Scientist: The residue that catches the eye on this target is a tyrosine, sitting in a loop beside a greasy strand, with lysines not far away. The target is an mRNA interferase from Bacillota, and the binder is a 72-residue minibinder whose first two helices make the contacts. What are we starting from?

Colleague: These two chains.
Target: MTDKEVNIMSEIRRGDIWMVDFGVPEDENDHKLHGIRPVVIVSNDSANRHSTVFHAVPLTSKIHKKTYLPTHIFISSFKAVGLRTNSIAQCEQLCDVKDTDLIEKIGKVSKNQLRQITKGMQIQLGMSTKHNNPIA
Starting design: MTEKEKEFLKDLKAIVNWAKMVFSNAVDEIKEFYEENPDKKKLAEAARQILKDRSEFILKALENLIKRFEEN

The two are predicted to dock like this:
């Protein structure tokens, strides 16, 4: 492994917030996730230490028609180190991220915020939480 | 009711339900802050900020919905 690859892998932990380069639109009608965006790393740390691919949930501070989905977890910037604005973790946009697309670690979410993101991912993946309906 | 009015009320209900979820974790976040910073004055400041942040975001979502309905 190169010195760069070792440094990146040792610093990438679950709950960290990274700026990621998702690339540019392929054409004017490209609606895929693109551009430089903050994400929360959600893959487990054992995998993170041994992989060049990570799993993440993107953050957005924009309010859109679909902002109020049960998979949209509110992340207060007051409790999320390094986050400048209150944001939504869009758990339905769970994606993989290559180490080479990671630009910069800007902070991390709190333990409670990470727990809520986990619940949002469970909803998206059809894994209902026991004794709770996340929508109710 | 028109179809546009039905859609507006459906979207309003969705925002209200989402707001319940957003506020339901506020107390846990405030408790987590206290556990990390056991200070009465800081606890009150954190509670104020955590609730304010949620309220402002939800009000923005409601205002956006209302504006879109009024423009259509």
């Amino acid at each position: 492994m190169t010195d760069k690859e070792v440094n990146i892998m040792s610093e990438i932990r679950r709950g960290d917030i990274w700026m990621v380069d998702f690339g540019v639109p392929e054409d004017e009608n490209d609606h895929k996730l693109h551009g430089i965006r903050p994400v929360v790393i959600v893959s487990n740390d054992s995998a993170n230490r041994h992989s060049t691919v990570f799993h993440a949930v993107p953050l957005t501070s924009k309010i859109h028609k679909k902002t109020y989905l049960p998979t949209h977890i509110f992340i207060s910037s007051f409790k999320a180190v390094g986050l400048r604005t209150n944001s939504i973790a869009q758990c339905e946009q769970l994606c993989d991220v290559k180490d080479t697309d990671l630009i910069e670690k800007i902070g991390k979410v709190s333990k409670n915020q990470l727990r809520q993101i986990t619940k949002g991912m469970q909803i998206q993946l059809g894994m209902s939480t026991k004794h709770n309906n996340p929508i109710a | 009711m028109t179809e546009k009015e039905k859609e507006f009320l459906k979207d309003l209900k969705a925002i209200v339900n989402w707001a319940k979820m957003v506020f339901s974790n506020a107390v846990d976040e405030i408790k987590e802050f206290y556990e990390e910073n056991p200070d009465k004055k800081k606890l009150a400041e954190a509670a104020r900020q955590i609730l304010k942040d949620r309220s402002e975001f939800i009000l923005k979502a409601l205002e956006n919905l209302i504006k879109r309905f009024e423009e259509n």
The tyrosine is the target's Y68. The binder's A14, I15 and W18 pack against it from helix 1. Further along that helix, E32 and E36 meet the polar and lysine-bearing part, around K79 and N112. Helix 2 covers F74 and F78. Nothing here has been tested at the bench: the structures and the effects of every substitution are model predictions.

Scientist: The first variant combines E29Y, Q49I and K60Y. In the start, E29 lies along the target's K79, Q49 against F78 and K60 against I63. How does it fare?

Colleague: It scores far below the start, which remains the current lead. The model settles on no reliable pose, so there are no new contacts to read, and the three substitutions can't be separated. One possible factor is that tyrosine gives up E29's negative charge beside K79.

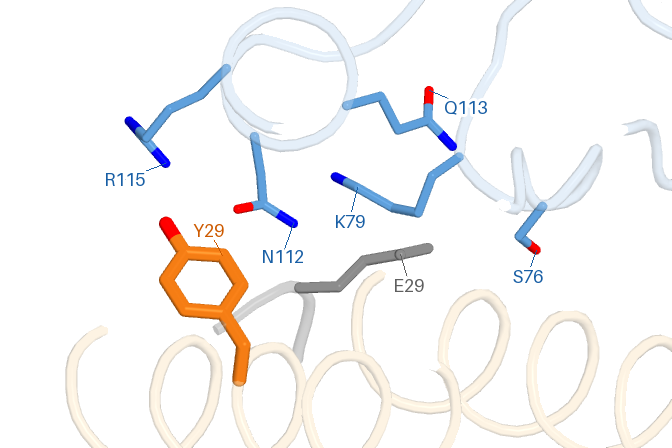
E29Y, with the old side chain in gray, the new one in orange and target residues, including K79 and N112, in blue; the variant is laid onto the earlier design's pose. Only one of the repeated predictions is pictured each time, with dashes for its possible hydrogen bonds; the text counts only contacts that most of the models share.

Scientist: Next, M21K with E32K. M21 packs on the target's P70, while E32 hydrogen-bonds to S110 and to the backbone of K111 and N112. What happens with two lysines?

Colleague: Predicted affinity is much lower, and the current lead stays. Again the pose is too uncertain to interpret. E32K reverses a charge close to the target's K79 and K111, so repulsion is a reasonable inference, though M21K may share the blame.

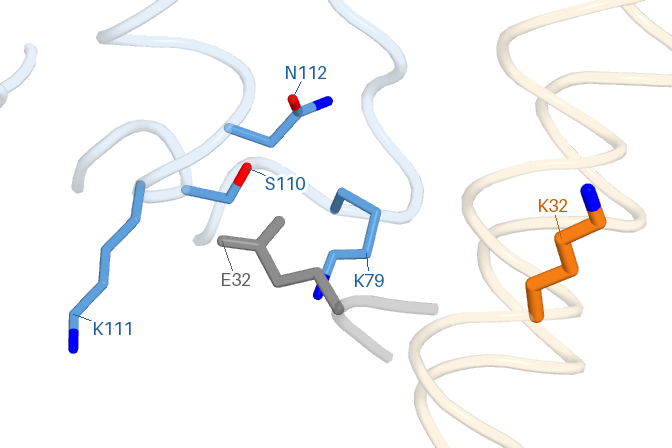
E32K laid onto the earlier design's pose, with the target's K79, S110, K111 and N112.

Scientist: Then W18S plus F33I. W18 packs on T67, Y68 and I88 and hydrogen-bonds to the backbone of L69 and H72; F33 packs on F78 and K79. Does the pair hold up?

Colleague: No, it ranks far worse than the current lead, which is kept. No trustworthy interface comes out of the model. Serine is much too small to replace tryptophan's packing, which probably matters, but this pair alone can't clear F33I.

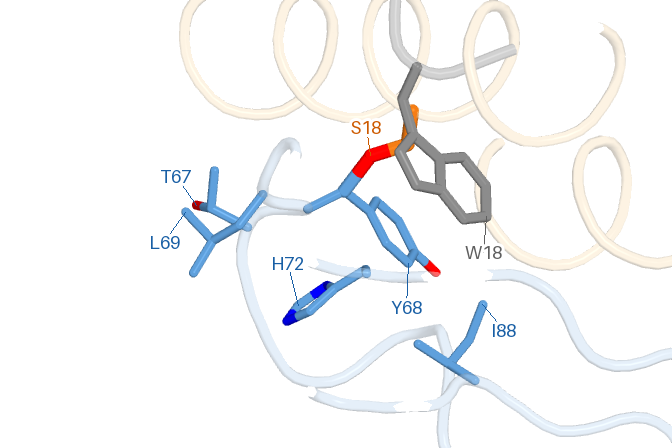
W18S, with the target's T67, Y68, L69, H72 and I88.

Scientist: W18N takes the tryptophan by itself. The same contacts are at stake: T67, Y68, I88 and the backbone of L69 and H72. What does asparagine do there?

Colleague: This single substitution is predicted to impair binding severely, so the current lead is unchanged. The predicted pose is unreliable here too. Asparagine is polar but small, and the likely loss is the broad aromatic surface that covers Y68 and its neighbours.

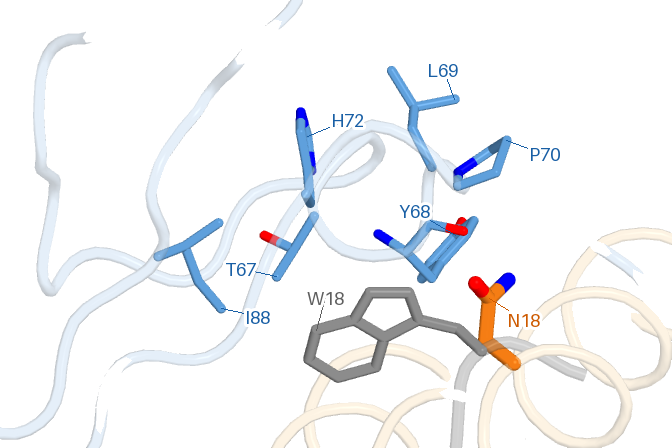
W18N laid onto the earlier design's pose, with target residues including T67, Y68, L69, H72 and I88.

Scientist: Now E29D, alone. E29 packs on the target's K79, and aspartate carries the same charge on a shorter side chain. Better or worse?

Colleague: Better: it is superior by the score and becomes the current lead. D29 leaves K79 and hydrogen-bonds to N112 and Q116 instead. The shorter acid probably suits those two polar side chains. Elsewhere, M21 now packs on I73, while W18 loses its contact with T67.

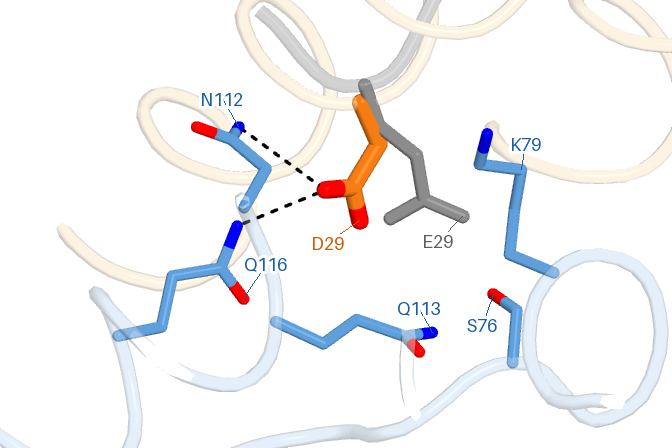
E29D, with the target's S76, K79, N112, Q113 and Q116.

Scientist: On that lead, I15Y, E32T and I50D come together. I15 packs on Y68. E32 now has a salt bridge with K79 besides its hydrogen bonds to S110 and the backbone of K111 and N112. I50 only grazes S76 and K79. The outcome?

Colleague: The variant ranks far below the current lead, which carries on. Its pose can't be trusted, so no contact explains the drop directly. Threonine has no charge to offer K79, a plausible part of the cost, but the three effects remain tangled.

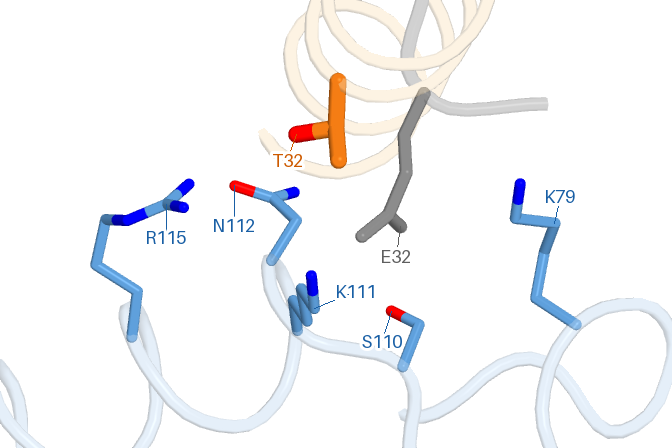
E32T, with the target's K79, S110, K111, N112 and R115.

Scientist: D28T is a single substitution next to D29. D28 makes only slight contact with the target's N112. What does threonine change?

Colleague: A great deal: predicted affinity is far lower, and D28 stays in the current lead. Yet T28 does pack on N112, and N25 gains a hydrogen bond to N112 through its own backbone. Against that, D29 loses its bond to Q116 and R54 its bond to S76. Those losses may contribute, though they hardly seem enough for so large a drop.

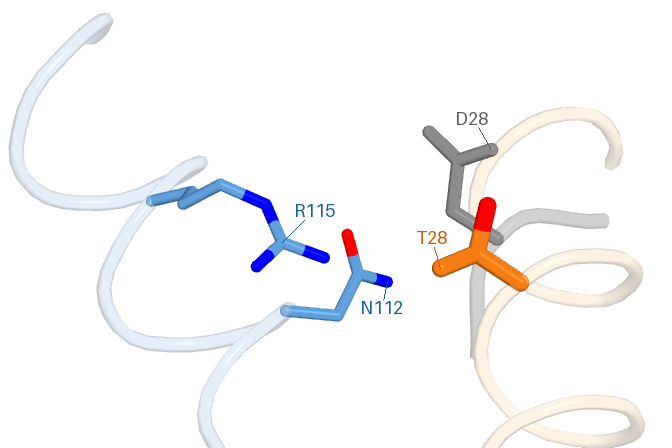
D28T, with the target's N112 and R115.

Scientist: Over to helix 2, with D53N. D53 packs on F74 and N86 and hydrogen-bonds to N86. Is the amide a fair stand-in?

Colleague: Not by the score, where it is inferior, so the current lead keeps D53. N53 still packs on N86 but loses the hydrogen bond and the contact with F74. The two side chains are nearly the same size, so the missing negative charge is the likelier reason.

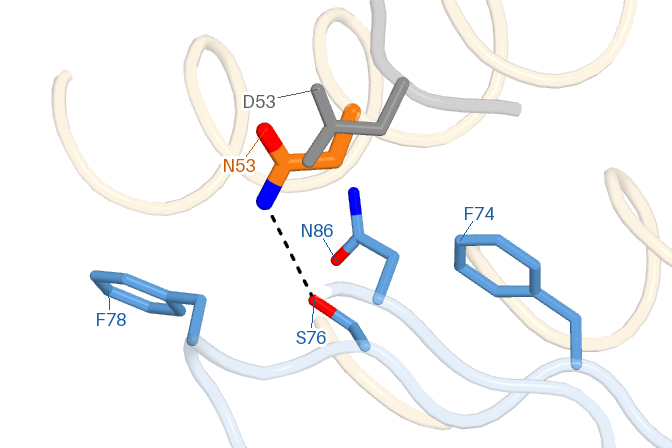
D53N, with the target's F74, S76, F78 and N86.

Scientist: E32L isolates the glutamate that pairs with K79, S110 and the backbone of K111 and N112. Can a greasy side chain work there?

Colleague: The prediction says no: the variant scores far below the current lead, which holds. L32 keeps only its packing on N112; the salt bridge and all the hydrogen bonds go. Leucine can offer neither charge nor hydrogen bonds to this polar patch, the probable cause. F33 and A46 also lose their packing on F78.

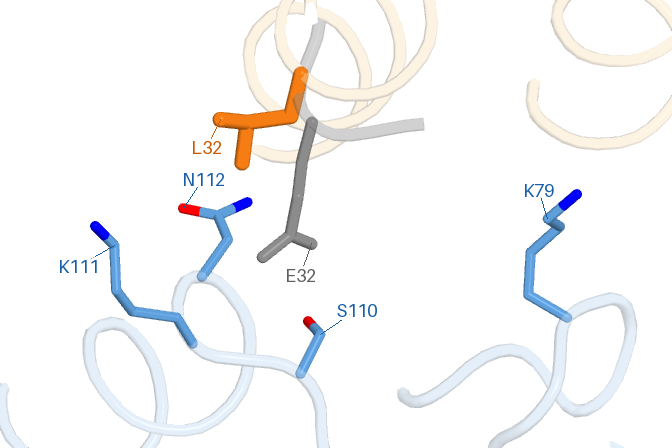
E32L, with the target's K79, S110, K111 and N112.

Scientist: N25L is next, also alone. N25 packs on the target's Q116. Does leucine improve on it?

Colleague: It ranks worse, and the current lead remains. L25 still packs on Q116, so the direct contact looks unchanged, though M21 loses I73. A greasy side chain against a polar glutamine may be a poor match, but the contacts don't settle it.

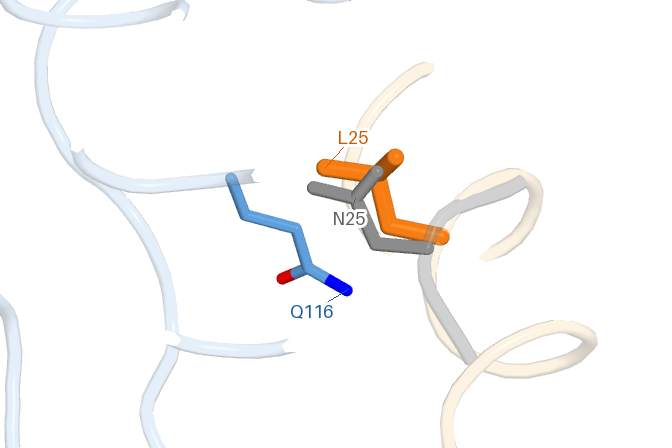
N25L, with the target's Q116.

Scientist: Then I15L, E36R and F57Y together. I15 packs on Y68, E36 has a salt bridge with K79, and F57 packs on I63, F74 and I88. Where does that leave the binder?

Colleague: Displaced, and with a much lower predicted affinity; the current lead stands. L15 still reaches Y68, but R36 and Y57 have no steady contact with the target. Arginine facing K79 invites charge repulsion, a likely contributor, but no one substitution can be held responsible for the shift.

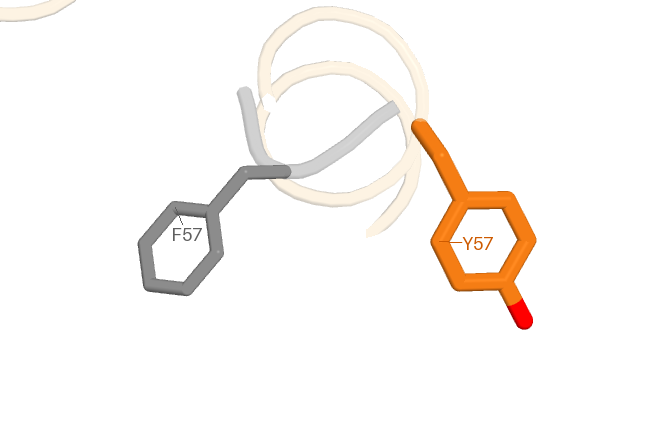
F57Y, with the old binder laid onto the new pose; no target residue is close enough to be drawn.

Scientist: D28T returns, this time with R54H. D28 barely meets N112, while R54 packs on F74 and hydrogen-bonds to S76. Does the histidine change the picture?

Colleague: Not enough: the pair is still predicted to impair binding strongly, and the current lead is untouched. T28 packs on N112 and H54 on F74, but the bond to S76 is gone, as is D29's to Q116. The shorter histidine may simply give up that polar contact.

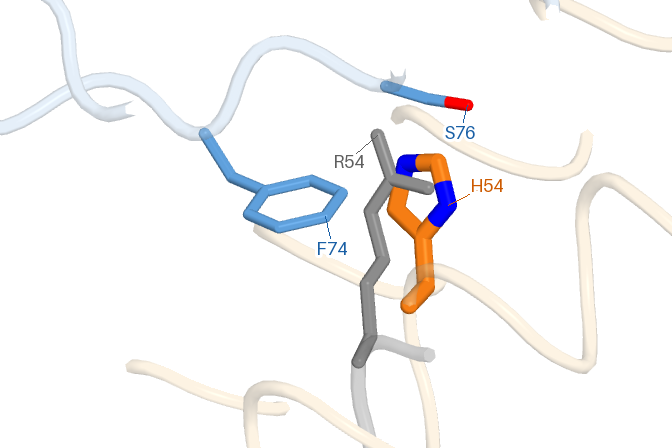
R54H, with the target's F74 and S76.

Scientist: D28T again, now with K40R and A61L. K40 has no steady contact with the target, and A61 only brushes Y68. What does this combination do?

Colleague: It ranks better than the current lead and replaces it, carrying all three substitutions forward. L61 packs on I63, T67 and Y68, T28 packs on N112, and R40 still touches nothing steadily. Since D28T alone scores far lower, its partners must make up the difference. L61's larger greasy surface is the likelier source, though K40R isn't tested separately.

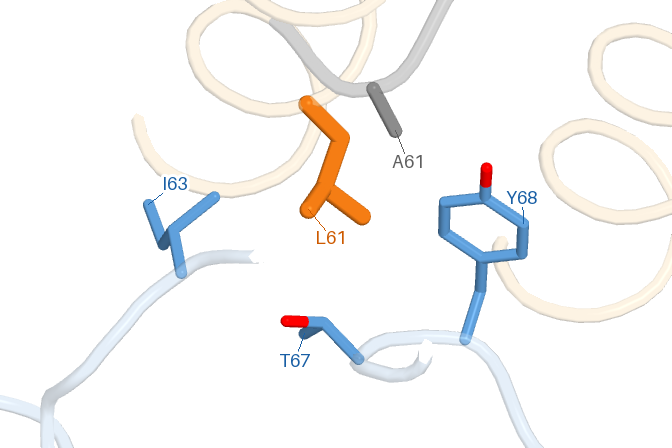
A61L, with the target's I63, T67 and Y68.

Scientist: From this new lead, R54H by itself. R54 packs on the target's F74. Is histidine an adequate replacement?

Colleague: Predicted affinity is lower, so R54 stays in the current lead. H54 packs on F74 just as the arginine does, and no other contact changes. The contacts therefore leave the drop unexplained.

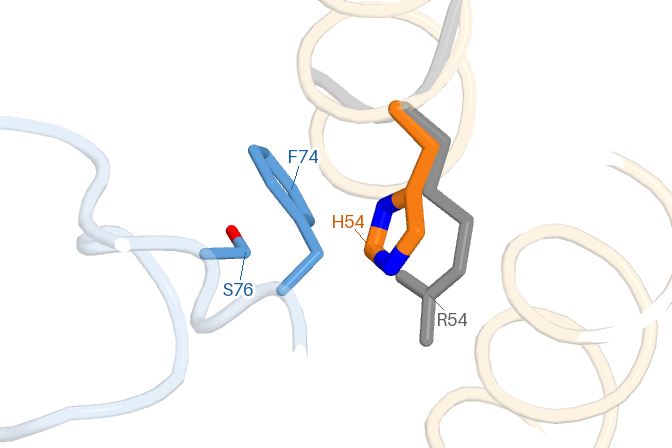
R54H, with the target's F74 and S76.

Scientist: Now R54H joined by F57I. R54 packs on F74; F57 packs on I63, T67, F74 and I88. Does the second substitution matter?

Colleague: It does: the pair is superior by the score and becomes the current lead. H54 stays on F74, and I57 keeps I63 and F74 while giving up T67 and I88. Since R54H alone ranks worse, F57I makes the difference in this setting. The smaller side chain may ease the packing, as W18 regains T67 and M21 regains I73.

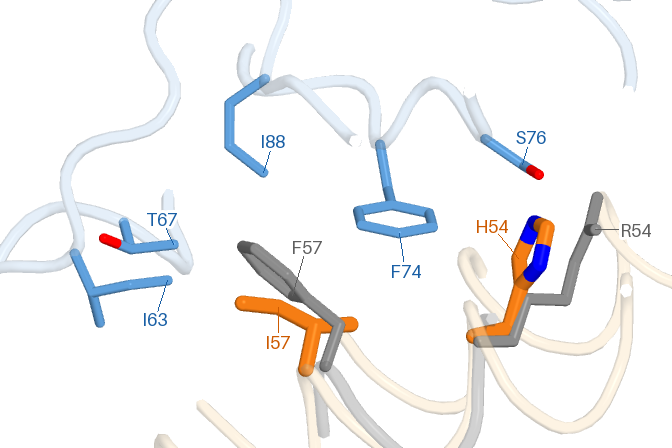
F57I and R54H, with the target's I63, T67, F74, S76 and I88.

Scientist: T28S and L61H together, then. T28 hydrogen-bonds to N112, and L61 packs on T67 and Y68. Does histidine's polarity pay off?

Colleague: The variant scores below the current lead, which is retained, even though H61 gains hydrogen bonds to T67 and to the backbone of I63 and K65. S28 barely meets N112, and W18 loses T67, H72 and its bond to the backbone of L69. That weakened tryptophan may outweigh the new bonds, but the two substitutions aren't separated.

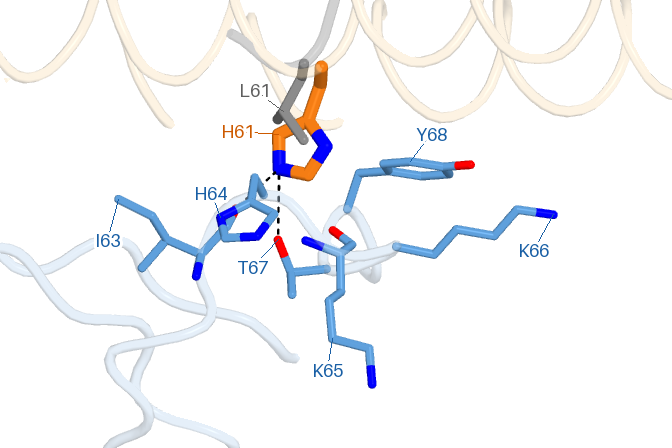
L61H, with target residues including I63, H64, K65, T67 and Y68.

Scientist: Last, I15L alone. I15 packs on the target's Y68, and leucine is the same size and just as greasy. Is it neutral?

Colleague: No, it ranks worse, and the current lead stays. L15 still packs on Y68, but D11 loses its hydrogen bond to Y68 and W18 its contact with T67. The difference in branching may disturb the fit around the tyrosine.

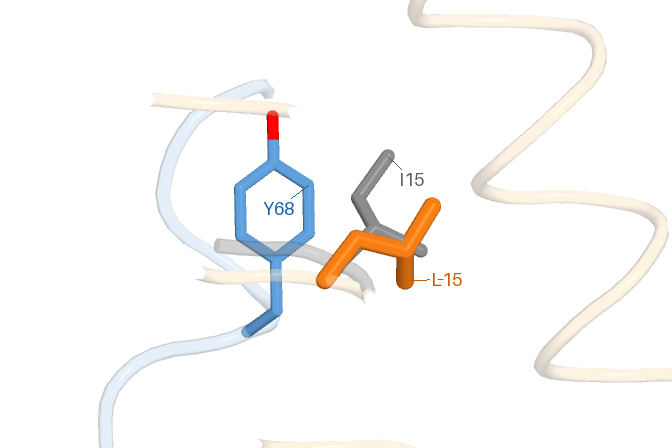
I15L, with the target's Y68.

Scientist: So which design finishes on top?

Colleague: The one that gained R54H and F57I, on top of E29D, D28T, K40R and A61L. It ranks far better than the start, and its interface is predicted with confidence.
Final design: MTEKEKEFLKDLKAIVNWAKMVFSNAVTDIKEFYEENPDRKKLAEAARQILKDHSEIILKLLENLIKRFEEN

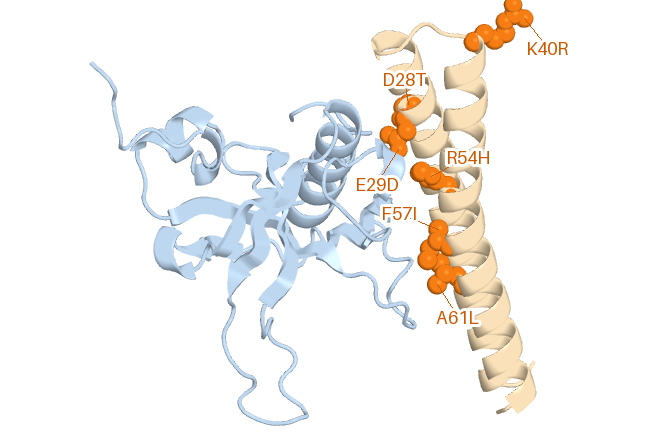
The whole final complex, with the target in pale blue, the binder in pale orange and the side chains that differ from the start as orange spheres.

Scientist: What does this target want from a binder, then?

Colleague: Around Y68, the predictions favor a large aromatic at W18, which also covers T67, H72, F74 and I88; asparagine alone is very costly. Beside it they favor isoleucine at 15 over leucine, and probably a greasy side chain at 61, though both substitutions there come in combinations.

Near K79, S110 and N112, they favor acids. E32 does the most, and lysine, threonine and leucine all rank far worse there, with only leucine tested alone. Aspartate at 29 beats glutamate by reaching N112 and Q116. E36 pairs with K79, so a positive charge there looks risky, though arginine is seen only in a mixed variant. N25 is better left polar than made leucine.

On helix 2, D53 is preferred to asparagine near F74, S76 and N86. Isoleucine at 57 suits I63 and F74 when histidine is at 54, but that histidine alone is unfavorable. Threonine at 28 likewise depends on its partners. What to avoid, then, is shrinking the tryptophan, removing the acid at 32, or judging a substitution by its new contacts alone.